Side-chain chemistry at a nanobody interface with a bacterial zinc ribbon protein

The site on this bacterial putative zinc ribbon domain-containing protein poses a mixed chemical problem. Its helices present tryptophan, tyrosine and aliphatic side chains, while its loops offer polar groups and backbone. A binder must cover the nonpolar surface without depriving those polar groups of hydrogen-bonding partners.

Target sequence: MAEFCHSCGASLADPSMKGPSAQYCKYCTDATGKLRPPAEVQKGIAQWLKSWQPGITEEQAMDRAGHYMKAMPAWAEK

Starting nanobody (VHH): DVQLVESGGGLVQPGGSLRLSCAASGRDFSIYAYGWFRQAPGKAREFVVAITPNGVTIDAVSLEGRFTISRDNAKNTVYLQINSLRPEDTAVYYCASPRNGRPGGEDPDDDSLYWGQGTLVTVSS

Folding the sequences together gives this model.
Amino acid sequence: MAEFCHSCGASLADPSMKGPSAQYCKYCTDATGKLRPPAEVQKGIAQWLKSWQPGITEEQAMDRAGHYMKAMPAWAEK
Amino acid sequence: DVQLVESGGGLVQPGGSLRLSCAASGRDFSIYAYGWFRQAPGKAREFVVAITPNGVTIDAVSLEGRFTISRDNAKNTVYLQINSLRPEDTAVYYCASPRNGRPGGEDPDDDSLYWGQGTLVTVSS
């Protein structure tokens, strides 16, 4: 069991985040534990970012979510 | 209950540096994200930077890397290092944290943030 979701960085020590995957939280996988497409994960992170920053546009939230994902093990290039 | 207490604000000259602290209590610090916002006089509160439970940072694009967040899980404390200070950085700086520990999911019952009371930073020559 990883300590953090390799897709979004959520703590897997939080029981409410656990799903069928040892490496990804329940919000980043489908019911079988397969990682969701990057565009779906990006939308979820954008929604979380909008809760921090009321008033940012959807385009701004999606762009920032994309930059955030590049820091994650599942989505990092190189 | 959850408390966030900011400190380290003050009067600084342009070009200077300042380090703000946010002491957190009331829950397991290590599993939550923390961030900094600021509100200049007459302006809306704006996001500055956040750090995830696993140490990854999210920066506001327009701040040119002058703001660095870090966390010390042993001290339950988050820091904001502000470099190359400018008069437009004058604002009340707030520490904030989501009610749940996840960056990427939604939960209708967990859409609010905890907030500190703020610490004032004034940049003037």
């Amino acid at each position: 069991m990883a300590e953090f979701c390799h897709s979004c960085g959520a703590s897997l020590a939080d029981p409410s985040m656990k799903g069928p995957s040892a490496q990804y939280c329940k919000y980043c996988t489908d019911a079988t534990g397969k990682l969701r497409p990057p565009a779906e994960v990006q939308k979820g992170i954008a929604q979380w970012l909008k809760s921090w920053q009321p008033g940012i546009t959807e385009e701004q939230a999606m762009d920032r979510a994309g930059h955030y994902m590049k820091a994650m093990p599942a989505w990092a290039e190189k | 209950d959850v408390q966030l207490v900011e400190s380290g604000g003050g009067l600084v000259q342009p070009g200077g540096s300042l380090r703000l602290s946010c002491a957190a209590s009331g829950r397991d610090f290590s599993i939550y994200a923390y961030g900094w916002f600021r509100q200049a006089p007459g302006k809306a509160r704006e996001f500055v930077v956040a750090i995830t439970p696993n140490g990854v940072t999210i920066d506001a694009v327009s701040l040119e890397g002058r703001f660095t967040i870090s966390r010390d899980n042993a001290k339950n404390t988050v820091y904001l290092q502000i470099n190359s200070l400018r008069p437009e950085d004058t604002a009340v700086y707030y520490c904030a944290s989501p009610r749940n520990g996840r960056p990427g999911g939604e939960d209708p019952d967990d859409d609010s943030l905890y907030w500190g009371q703020g610490t004032l930073v004034t940049v003037s020559s």

Numbering is sequential along each chain and follows no antibody scheme. All structures and binding effects described here are computed predictions, not experimental findings. Each mutant is made from, and compared with, the best design so far, called the baseline.

(1) Predicted affinity following G101S/G104P turns out essentially unchanged. Both CDR3 glycines only graze the target, whereas S101 hydrogen-bonds to target D14 and P104 rests against target Q47 and W48. The added contacts bring no evident net benefit, and the starting design remains the baseline.

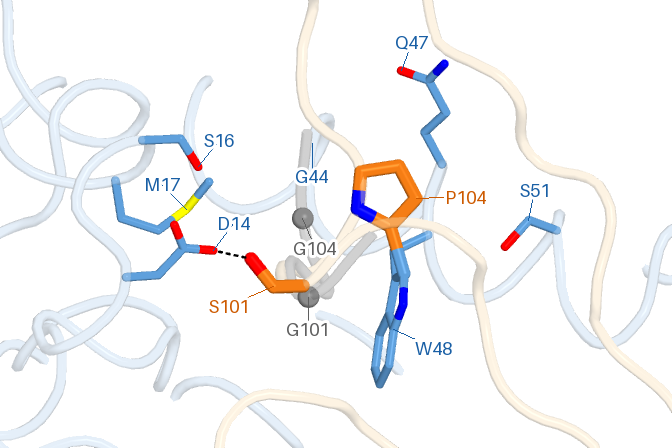
G101S/G104P near target D14, Q47 and W48, with the old binder overlaid on the new pose, old side chains gray, new ones orange and target residues blue. Only one of the repeated predictions is pictured each time, with dashes for its possible hydrogen bonds; the description keeps to bonds found in a majority of the models.

(2) The predicted effect of I58M is that binding gets neither stronger nor weaker. In CDR2, isoleucine touches target W48, L49 and Y68. Methionine keeps only L49, and binder P53 loses target F4, so the contacts do not explain the tolerance. The mutation is not kept.

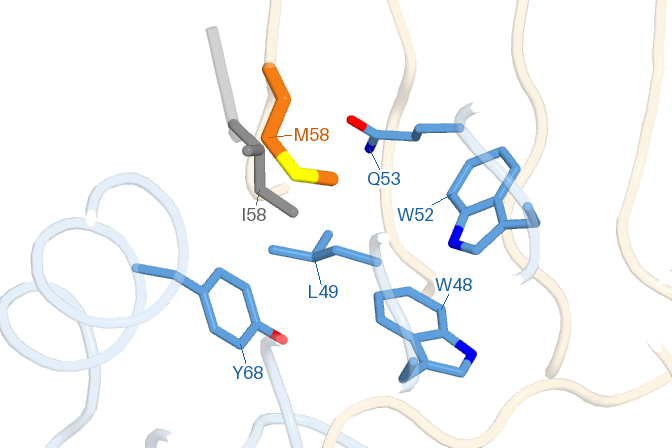
I58M beside target W48, L49 and Y68.

(3) Mutant T52L/N54F is modelled as affinity-lowering. In the baseline CDR2, T52 meets target Y68, and N54 meets target F4 and G9. The mutant cannot be placed reliably, so crowding by the larger side chains is only a conjecture, and neither mutation can be blamed alone.

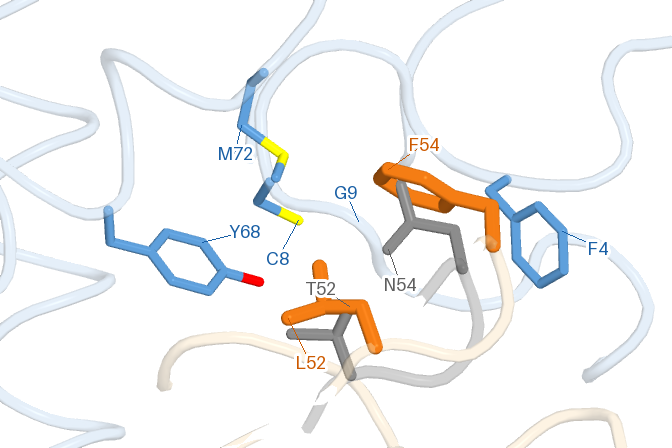
T52L/N54F near target F4, G9 and Y68.

(4) Computed affinity following N54H stays about the same. Histidine preserves the contacts with target F4 and G9, reaches M72 and hydrogen-bonds to the G9 backbone. Meanwhile target W52 gains binder F47 and loses binder L113. These changes may offset one another, and the baseline stands.

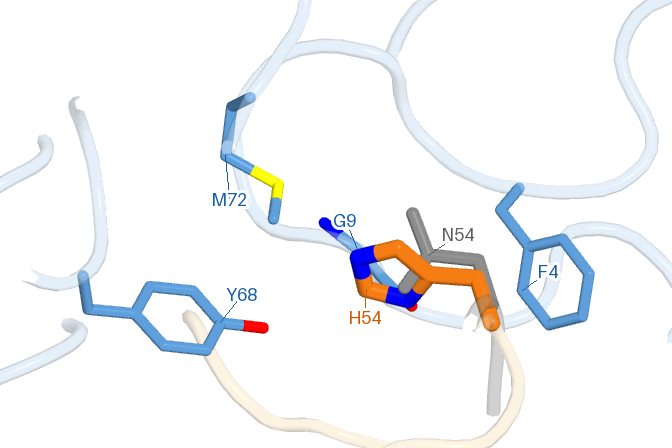
N54H with target F4, G9 and M72.

(5) The expected effect of Y34F/P53L is weaker binding. Originally, CDR1 Y34 brushes target W52 and CDR2 P53 lies against target F4. No dependable pose emerges to distinguish loss of the hydroxyl from loss of the proline ring.

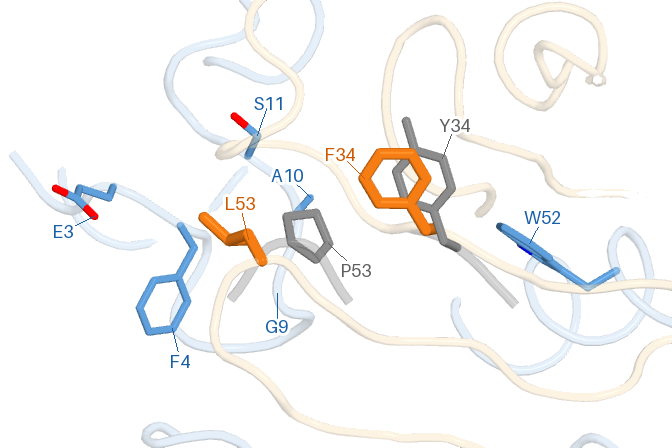
Y34F/P53L with target F4 and W52.

(6) Mutant I31Y is predicted to be affinity-enhancing. The CDR1 isoleucine contacts target S11 and D14, whereas tyrosine lies against A13 and D14 and hydrogen-bonds to the A13 backbone. A flat ring bearing a hydroxyl plausibly suits this partly polar stretch. I31Y enters the baseline.

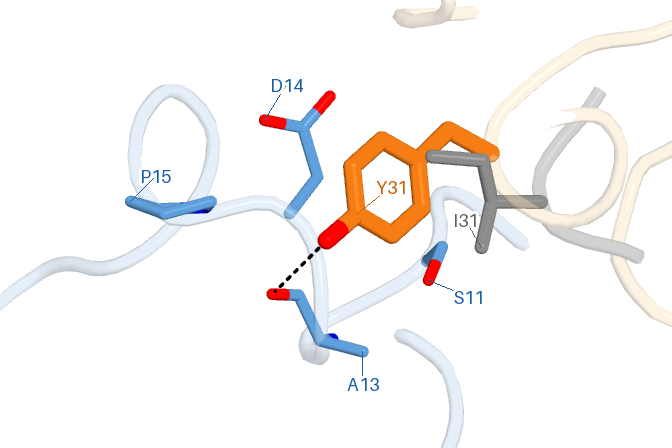
I31Y beside target S11, A13, D14 and P15.

(7) Modelled affinity following N54D turns out lower. Asparagine sits against target F4 and G9, but the aspartate mutant has no trustworthy pose. Since aspartate is similar in size and histidine is tolerated, negative charge is a plausible cause.

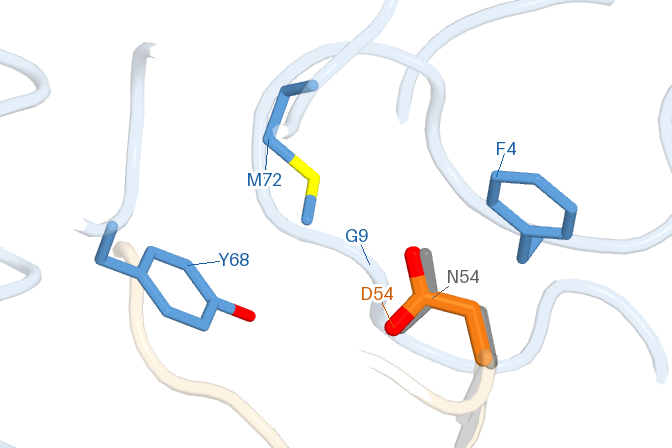
N54D near target F4 and G9.

(8) The computed effect of P53L alone is that binding weakens. Proline contacts target F4, while the placement of leucine is again uncertain. This mutation could therefore account for mutant 5, perhaps because proline holds CDR2 in shape.

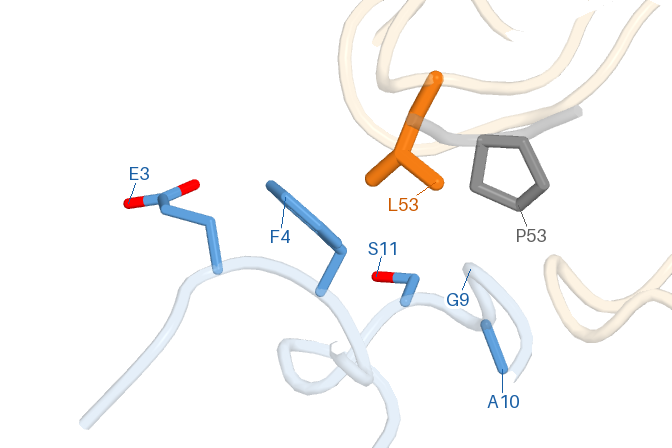
P53L near target E3, F4 and G9.

(9) Mutant G101S/D111N is modelled as affinity-enhancing. In CDR3, S101 replaces glancing contacts with target A10 and M17 by a hydrogen bond to D14, while N111 touches target S51 as aspartate does. Elsewhere, binder E106 gains a salt bridge to target R36, and binder D59 a backbone hydrogen bond with target R64, although binder A33 and P98 lose target W52 and W48, respectively. Serine also bonds to D14 in the neutral mutant 1, so that bond need not explain the gain. Both mutations are carried forward.

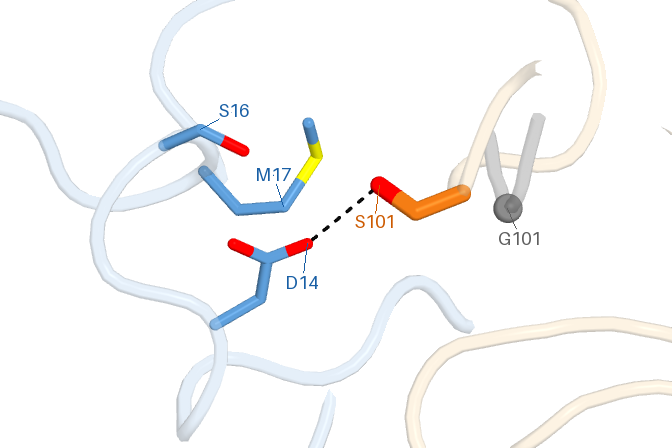
G101S beside target D14, S16 and M17.

(10) Predicted affinity following S101M/E106W turns out far lower. M101 still touches target D14 but cannot supply serine's hydrogen bond. W106 gives up the salt bridge with target R36 and scarcely reaches G44 and Q47, while binder Y31 loses its contact with target P15. Exchanging two polar interactions for bulk probably causes the loss, though their shares are unresolved.

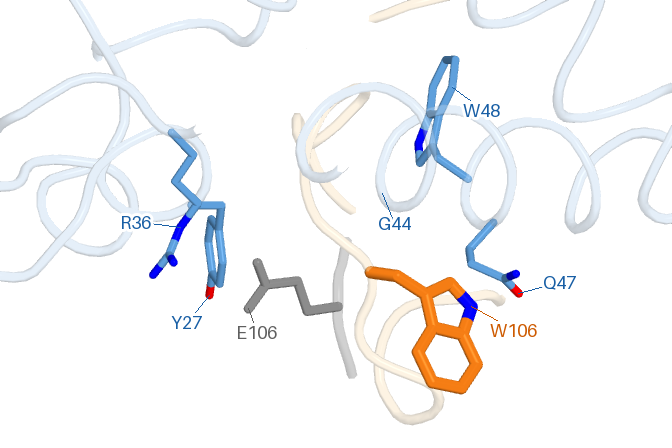
E106W with target R36, G44 and Q47.

(11) The modelled effect of Y34V is weaker binding. Both side chains merely skim target W52, yet binder Y31 loses target P15. This suggests that the ring at position 34 acts indirectly, by supporting CDR1.

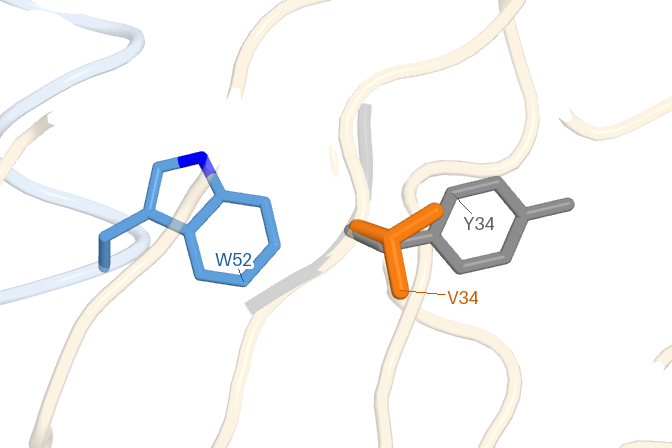
Y34V near target W52.

(12) Mutant Y31Q/S97M is predicted to be strongly affinity-lowering. Glutamine touches only target S11, abandoning the A13 backbone bond and the packing along A13, D14 and P15. Position 97, previously grazing target W52, makes no persistent contact as methionine. Binder N54 also loses target G9, and binder E106 its salt bridge. Removing the tyrosine is a likely cause, but S97M may contribute.

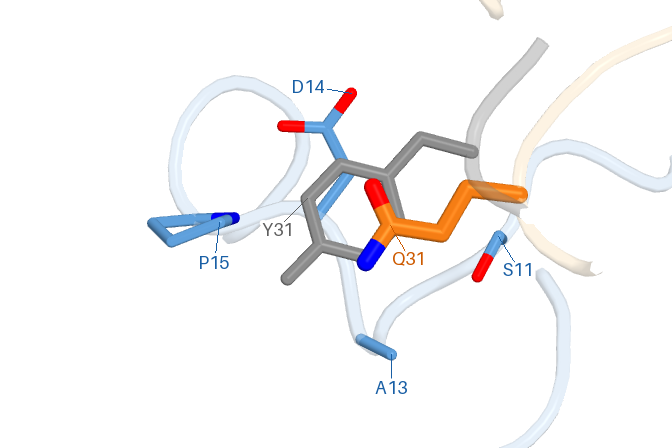
Y31Q beside target S11, A13, D14 and P15.

(13) Computed affinity following A33G is lower. The CDR1 alanine rests on target W48, whereas glycine makes no lasting contact. Losing the methyl group may both leave a gap and loosen the backbone.

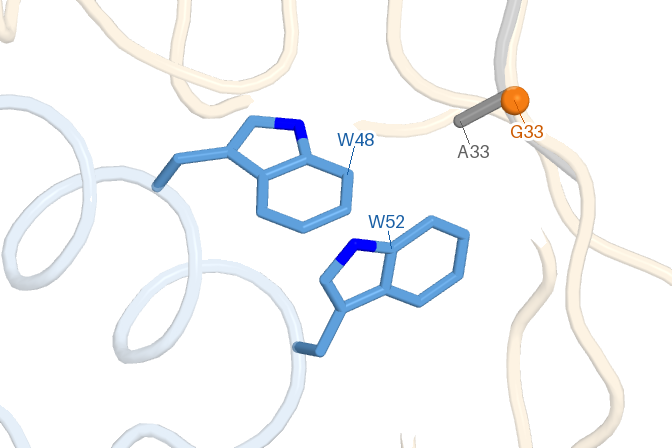
A33G with target W48 and W52.

(14) The predicted effect of I58F/G104V is that binding gets stronger. F58 retains target W48, L49 and Y68 and adds W52, consistent with a ring fitting among aromatic neighbours. V104 settles against target C8 and G44, where glycine offers little contact. Binder G105 gains a backbone-to-backbone hydrogen bond with target G44, although binder D59 loses its bond with target R64 and binder P103 loses target G9. Both mutations join the baseline, their contributions unseparated.

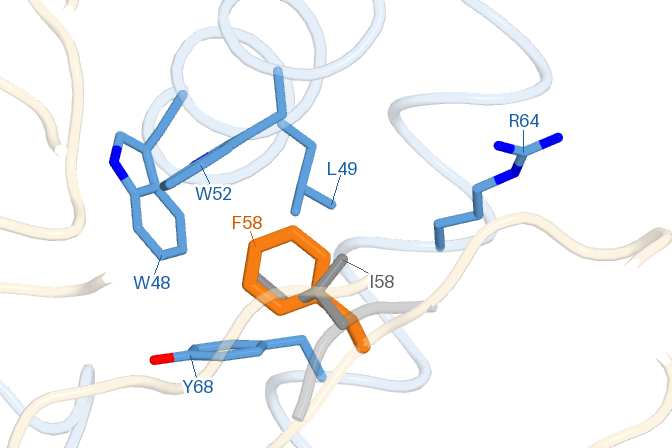
I58F among target W48, L49, W52 and Y68.

(15) Mutant T52A is computed to be affinity-enhancing. Threonine and alanine both touch target Y68, so the contacts offer no explanation. A smaller residue may ease crowding or avoid burying a hydroxyl, and the former would also fit the result with leucine in mutant 3. T52A is retained.

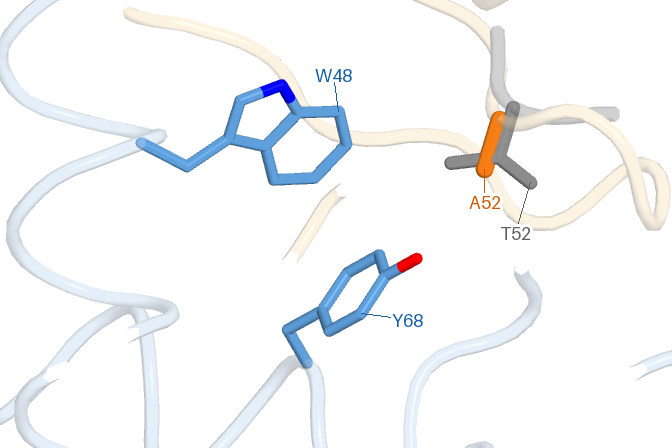
T52A beside target W48 and Y68.

(16) Expected affinity following S30G/P103G turns out lower. Position 30 remains marginal to target S11. G103 makes a backbone hydrogen bond with target W48 but forfeits proline's packing against C8, A10 and W48. Lost packing and rigidity in CDR3 seem the likelier cause, though neither mutation is tested alone.

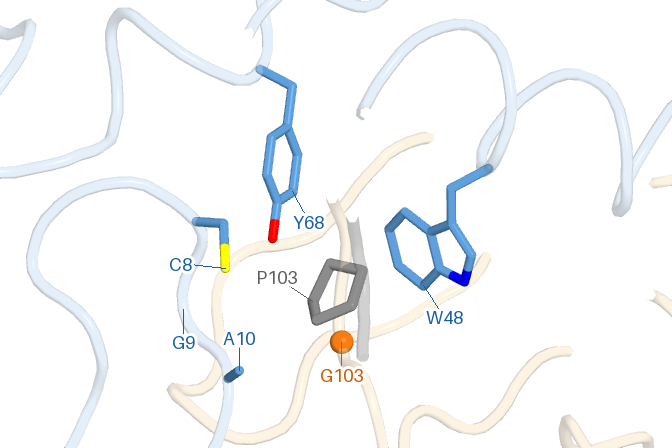
P103G near target C8, A10 and W48.

(17) The modelled effect of Y31L is that binding weakens. Leucine keeps target A13 and D14 but loses P15 and the hydrogen bond to the A13 backbone. Like the original isoleucine, it apparently lacks the reach and polar tip that suit this segment.

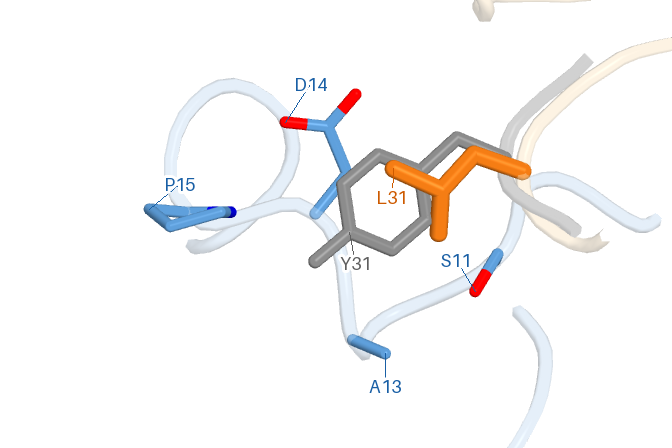
Y31L beside target A13, D14 and P15.

The best design overall is mutant 15, which carries I31Y/T52A/I58F/G101S/G104V/D111N. It is predicted to bind far better than the starting nanobody, and its interface is modelled with confidence.

Final sequence: DVQLVESGGGLVQPGGSLRLSCAASGRDFSYYAYGWFRQAPGKAREFVVAIAPNGVTFDAVSLEGRFTISRDNAKNTVYLQINSLRPEDTAVYYCASPRNSRPVGEDPDDNSLYWGQGTLVTVSS

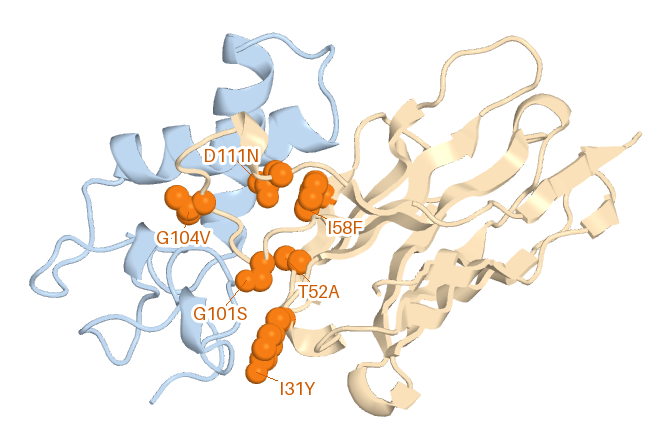
The final complex, with the target pale blue, the binder pale orange and side chains that differ from the start as orange spheres.

The predictions favor a binder that covers the target's W48, W52 and Y68 with closely fitted nonpolar groups. Binder F58 touches all three, supported by framework F37 and F47 at W52, while alanine is preferred to threonine at binder position 52 and to glycine at 33. In CDR3, P103 and V104 pack around target C8, and the G105 backbone bonds to target G44. Along target A13 to P15, the favored partners are hydrogen-bond donors, namely tyrosine at binder position 31 and serine at 101. The support for F58, S101, V104 and N111 comes only from paired mutations.

The predictions also favor keeping binder Y34, P53 and P103, with asparagine or histidine at 54. They disfavor aliphatic residues at 31, negative charge at 54 and, as tested in pairs, bulky hydrophobic replacements at 52 and 54 or at 101 and 106.